User: The target is a Campylobacter plasmid replication protein, RepL domain-containing, possibly just one domain: MELYKSIVSMILGEKKSEIIEFIANNLDDDKRFKYTIKELCDELNISKPTAIETINLLTQKRVIKKIKNGVYQLNI
The starting antibody Fv is: VH: EVQLVQSGAEVKKPGASVKVSCKASGYTFTDYPMHWVRQAPGQGLEWIGGIDPRDGETIYRRKFQGRVTMTADTSTSTVYMELSSLRSEDTAVYYCARKYGSYFDYWGQGTLVTVSS VL: DVQVTQSPSSLSASVGDRVTITCRSSQSDEELDDPIVLSWYLHKPGKAPQLLIYEDVRRASGVPDRFSGSGSGTDFTLTISSLQPEDFATYYCMQYYDDPLTFGQGTKVEIK

Here is the predicted structure of the unmutated complex.
Amino acid sequence: MELYKSIVSMILGEKKSEIIEFIANNLDDDKRFKYTIKELCDELNISKPTAIETINLLTQKRVIKKIKNGVYQLNI
Amino acid sequence: EVQLVQSGAEVKKPGASVKVSCKASGYTFTDYPMHWVRQAPGQGLEWIGGIDPRDGETIYRRKFQGRVTMTADTSTSTVYMELSSLRSEDTAVYYCARKYGSYFDYWGQGTLVTVSS
Amino acid sequence: DVQVTQSPSSLSASVGDRVTITCRSSQSDEELDDPIVLSWYLHKPGKAPQLLIYEDVRRASGVPDRFSGSGSGTDFTLTISSLQPEDFATYYCMQYYDDPLTFGQGTKVEIK
């Protein structure tokens, strides 16, 4: 796990790596991430542009799927 | 590079249907949703809906539900939009646009659909 | 539904002028559970629309640096720092929040 974190951080940068780790650690039993962009920004003390860029990347790559605002399904 | 090439102009009578095609090239077709936007004469851009070509899942703007059908053919990398029960106010240029996250990064050249008596 | 309103509807300008176009949303981040995300497009008659700015402030690939986006919450701006002959066109903002996606009504930039 530490090796994967280091690799992701080197490729994407610390903030995006932190967001990805937070998503992975906060899935419910149905593998859903139930946070709005505002909540994600507040929790991690990150900017709106950084959060949006990361969520868009994960959605575009189909790692997650947006079900509705504040609800994302893990799609891998 | 990425190209979206649409079918040619159409002239239709009220009550007819039209089917516009959008052929994609230069990228992996199933990786990106395709959306449709139209512009009526003298008007701005209006979003119609979109399709995810991976599973065929569609989303339509409420005012078009029941009249619009979008399909994707992965073997030809082509998306189709069919609009039925045409009215004169459906006269517009129809654009396909590739969706990336929260925006449309590539657009087709547009297809003029004219609905006249 | 979230609506966006552009101002002005049209403007006349000369080559070299600074141009500012505003897009205002009908609802704020305070009223919504996700923030509104804005993009800007350039459109000339007979041509496909062209992405200029995405995610409020990010310049699309190949777009000159005279184009910039700014703003958040309810008020967003597109600025052209020094207008060029190829910049005379109609500009649209588009909001992304939920269905339906909506465009501003457009701003036509004409030669003075």
How does it sit?

Expert: All structures and binding outcomes here are computed predictions, not measurements. Numbering is sequential along each chain; binder residues are marked HC (heavy) or LC (light).

HC Asp52 and Glu57 form salt bridges with target Arg62 and Lys65, while HC Tyr32 and Tyr100 rest against target Gln60. The LC loops cover target Ile37, Ile52 and Asn69.

User: LC Asp29, in CDR-L1, grazes target Lys48. Is D29S an upgrade?

Expert: No, it's a predicted sideways move. Serine makes no lasting contact, and the aspartate probably adds little. The parent, meaning the best design so far, stays.

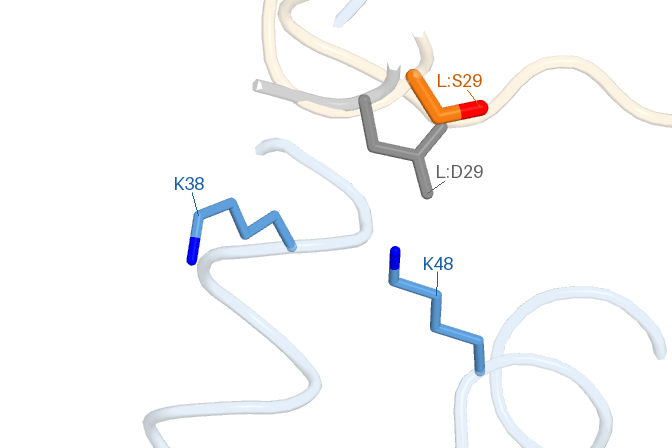
LC D29S near target Lys38 and Lys48, with the old side chain gray, the new orange and the target blue. In every panel, a dashed line is a polar contact in that particular model; a bond that most other predictions lack is treated as absent in the text.

User: HC Ser102 hydrogen-bonds to target Asn56, LC Asp33 brushes target Thr36, Lys38 and Asn69, and LC Val37 meets target Ile52. Would HC S102Q with LC D33F and V37I be a step backward?

Expert: Yes, predicted binding worsens. No reliable pose emerges, so contacts cannot explain why.

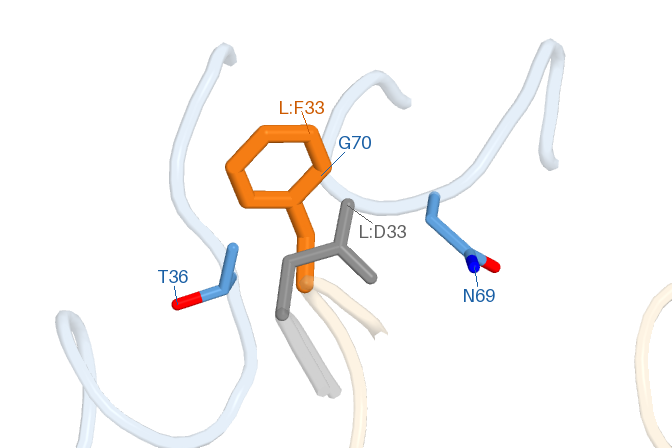
LC D33F near target Thr36, Asn69 and Gly70.

User: LC Asp34 touches target Ile37 and Asn69 and pairs with target Lys66, which LC Tyr96 grazes. HC Gly101 skims target Asn56 and Gln60. How does HC G101A with LC D34Q and Y96Q rank?

Expert: Below the parent in predicted binding, with its placement uncertain. Losing the salt bridge may matter, but no substitution is isolated.

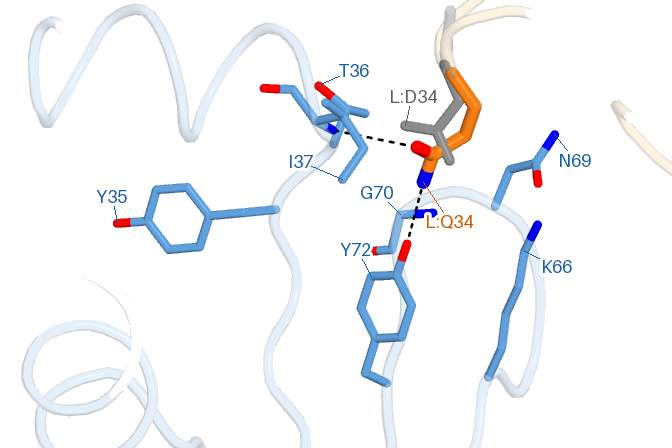
LC D34Q near target Ile37, Lys66 and Asn69.

User: LC Pro35, in CDR-L1, lies against target Ile37 and Ile52. What's P35F likely to do to binding?

Expert: It is predicted to enhance it greatly, and this variant becomes the parent. Phenylalanine contacts target Ile37, Lys38, Cys41 and Lys48, probably filling a hydrophobic patch lined by the lysines' carbon chains. LC Asp34 trades its salt bridge for a hydrogen bond to target Lys38's backbone, and LC Tyr96 bonds to target Lys66.

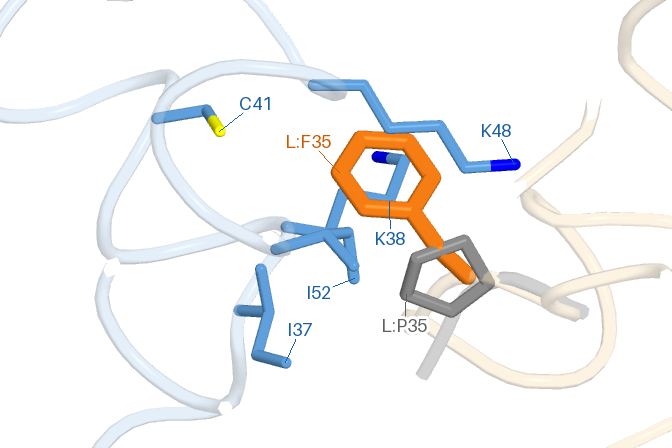
LC P35F among target Ile37, Lys38, Cys41, Lys48 and Ile52.

User: LC Phe35 holds that patch, while LC Arg58 bonds to target Pro49's backbone and pairs with target Glu53. Is LC F35L with R58K an upgrade?

Expert: No, it's a large predicted downgrade. Leucine misses target Cys41; lysine keeps the salt bridge but loses the backbone bond. Either loss could contribute.

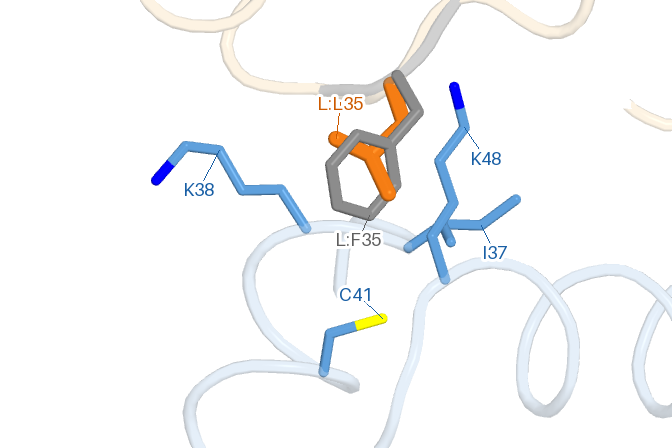
LC F35L among target Ile37, Lys38, Cys41 and Lys48.

User: Would HC D52A and Y100L with LC F35W be a step backward? The old residues engage target Arg62, Gln60 and that patch, respectively.

Expert: Yes, modelled binding worsens sharply, leaving no dependable pose. Tryptophan may be too bulky, but alanine also removes a salt bridge.

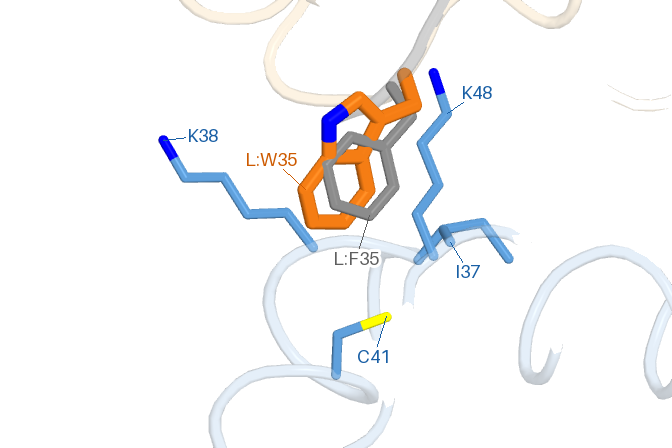
LC F35W among target Ile37, Lys38, Cys41 and Lys48.

User: LC Asp33 now bonds through its backbone to target Thr36, pairs with target Lys38 and sits near target Glu39. Where does D33P rank?

Expert: Level with the parent in the prediction, so it is not kept. Proline retains the backbone bond and sheds both an attraction and a repulsion, which may cancel.

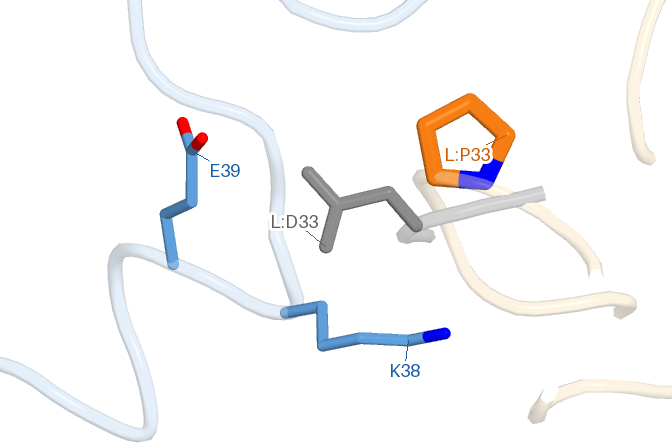
LC D33P beside target Lys38 and Glu39.

User: What's LC D33E, at that same spot, likely to do alongside I36V? LC Ile36's backbone bonds to target Lys48.

Expert: Likely nothing to predicted binding. Both backbone bonds persist. Glutamate lacks the salt bridge to target Lys38, suggesting that bridge is dispensable.

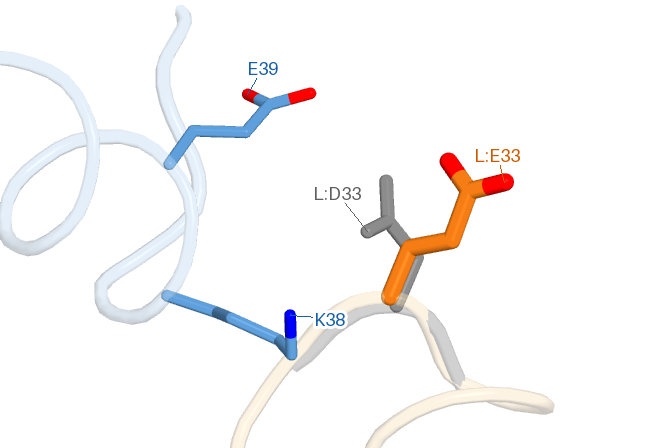
LC D33E beside target Lys38 and Glu39.

User: HC Pro53 has no stable contact, while LC Asp33 and Phe35 both meet target Lys38. Is HC P53L with LC D33E and F35A an upgrade?

Expert: No, it's a steep computed downgrade, without a trustworthy pose. Losing the aromatic ring is the likeliest cause, since LC D33E is tolerated in the previous variant, though HC P53L may contribute.

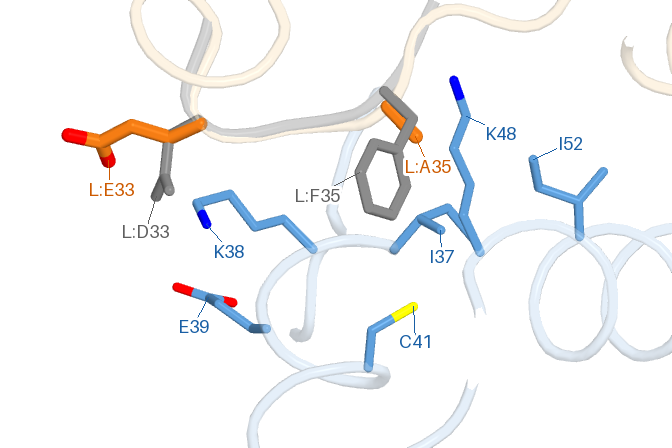
LC F35A and D33E near target Ile37, Lys38, Glu39 and Cys41.

User: HC Arg54, in CDR-H2, presses against target Arg62, and HC Ser102, in CDR-H3, bonds to target Asn56. Would R54G with S102Q be a step backward?

Expert: No, a predicted step forward, and both carry into the new parent. Glycine only skims target Arg62, glutamine keeps the hydrogen bond, and HC Asp52 and Asp55 gain salt bridges to target Lys65. Relief of repulsion between the arginines is plausible, though neither substitution is tested alone.

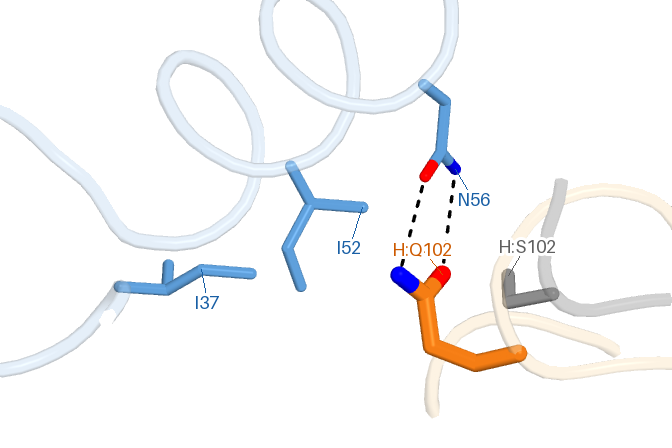
HC S102Q near target Ile37, Ile52 and Asn56.

User: HC Tyr32 leans on target Gln60, HC Glu57 pairs with target Lys65, and HC Gly101 grazes target Asn56. How does HC Y32A with E57I and G101P rank?

Expert: Below the parent, by prediction. Proline gains contact with target Asn56, Thr59 and Gln60, but the tyrosine packing and glutamate salt bridge vanish, probably outweighing that.

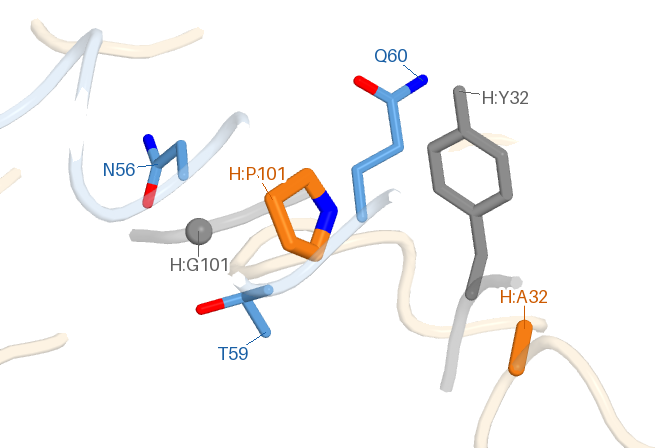
HC G101P and Y32A near target Asn56, Thr59 and Gln60.

User: LC Val37 now hardly reaches target Ile52. LC Glu55, in CDR-L2, touches it but lies near target Glu53, and LC Pro100 has no regular contact. What are LC V37I, E55A and P100E likely to do?

Expert: Together they are expected to enhance binding, giving a new parent. Isoleucine settles against target Ile52, alanine meets target Pro49 and Ile52, and LC Glu100 stays off the target. LC Tyr54 gains a hydrogen bond to target Glu53. Closer nonpolar packing and less repulsion may both help.

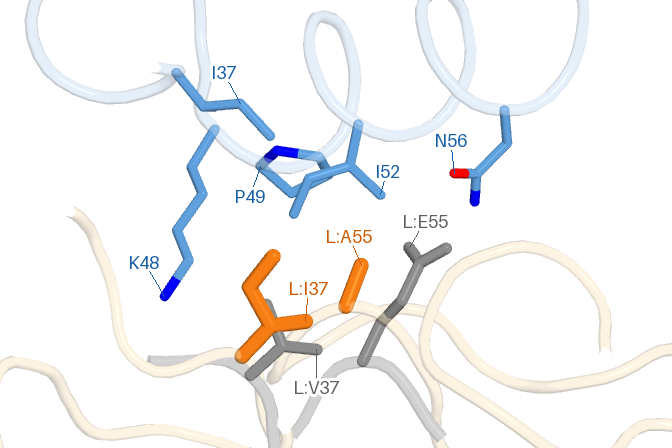
LC E55A and V37I near target Lys48, Pro49, Ile52 and Asn56.

User: HC Tyr32 still contacts target Gln60, and HC Asp55 pairs with target Lys65. Is Y32G with D55T an upgrade?

Expert: No, modelled binding moves sideways, and the parent stays. Both new residues make only glancing contact. HC Tyr100 and Glu57 perhaps cover those target residues well enough.

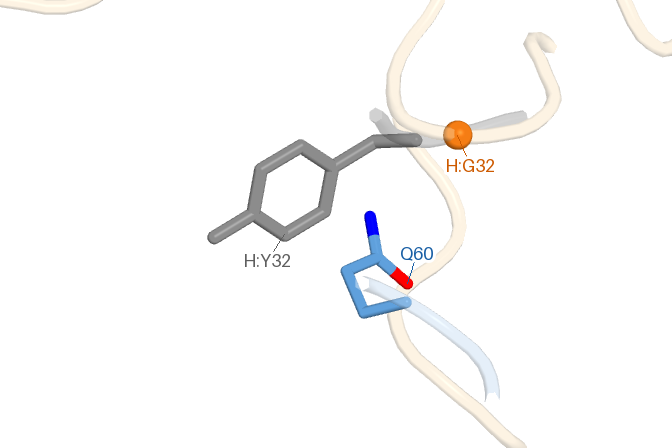
HC Y32G beside target Gln60.

User: HC Thr30's backbone bonds to target Arg62, and HC Tyr100 lies across target Asn56 and Gln60. Would T30N with Y100R be a step backward?

Expert: Yes, computed binding worsens. Asparagine preserves the backbone bond, but arginine merely brushes target Asn56, so lost ring packing against the helix is the likelier cause.

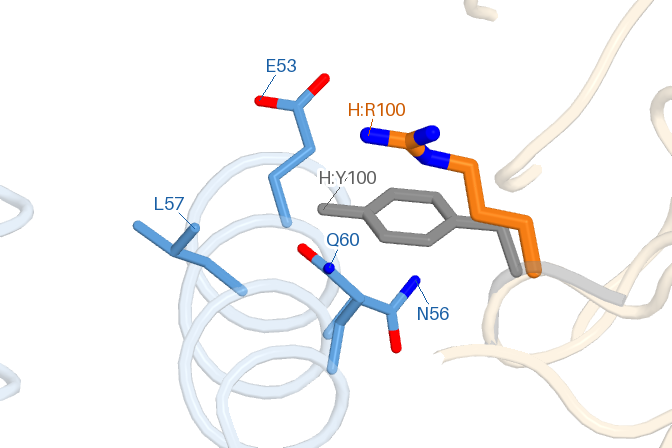
HC Y100R near target Glu53, Asn56, Leu57 and Gln60.

User: LC Phe35 rests on target Ile37, Lys38 and Lys48, and LC Ile36's backbone bonds to that last lysine. Where does F35D with I36D rank?

Expert: Below the parent in predicted binding. The backbone bond survives, and LC Asp35 reaches target Thr36 and Lys38's backbone, but LC Asp34 loses its hold on target Ile37. Charge seems a poor replacement for nonpolar bulk, even beside lysines.

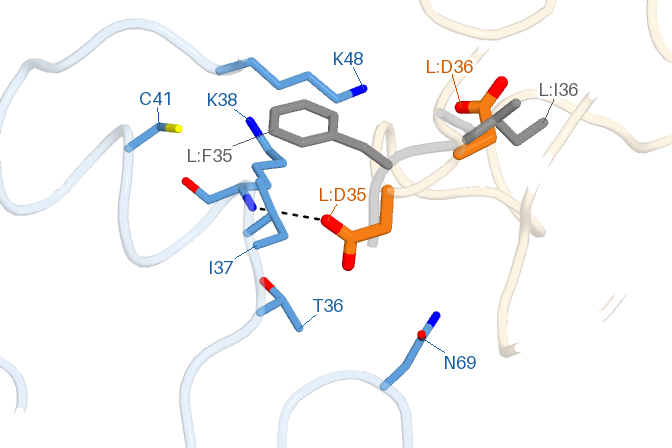
LC F35D and I36D near target Thr36, Ile37, Lys38 and Lys48.

User: Which design is best overall?

Expert: The one carrying HC R54G and S102Q with LC P35F, V37I, E55A and P100E. It is predicted to bind far better than the start, with a confidently modelled interface: VH: EVQLVQSGAEVKKPGASVKVSCKASGYTFTDYPMHWVRQAPGQGLEWIGGIDPGDGETIYRRKFQGRVTMTADTSTSTVYMELSSLRSEDTAVYYCARKYGQYFDYWGQGTLVTVSS VL: DVQVTQSPSSLSASVGDRVTITCRSSQSDEELDDFIILSWYLHKPGKAPQLLIYADVRRASGVPDRFSGSGSGTDFTLTISSLQPEDFATYYCMQYYDDELTFGQGTKVEIK

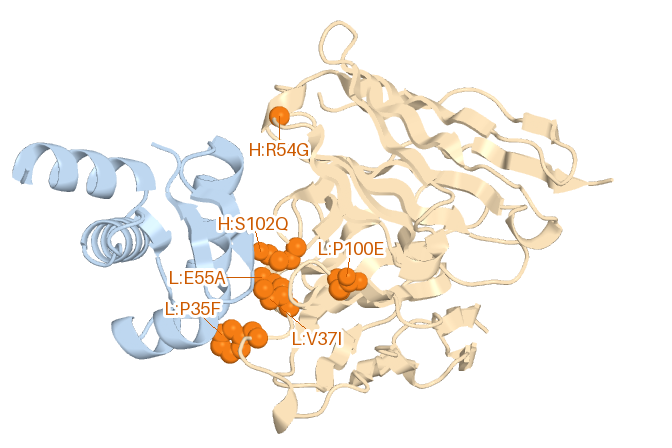
The final complex, with the target pale blue, the binder pale orange and changed side chains as orange spheres.

User: What does this target want from a binder?

Expert: The predictions most clearly favor phenylalanine at LC 35, against target Ile37, Lys38 and Lys48. Variants with leucine, tryptophan, alanine or aspartate there fare worse, though each carries other substitutions.

Combined changes also favor nonpolar LC Ile37 and Ala55 around target Ile52, aromatic HC Tyr100 across target Asn56 and Gln60, and a hydrogen-bonding side chain at HC 102. They support keeping the acids at HC 52 and 57 facing target Arg62 and Lys65, LC Asp34 on the target's Ile37 backbone, and LC Arg58 facing target Glu53. They suggest avoiding like charges: a positive HC 54 beside target Arg62, or a negative LC 55 beside target Glu53.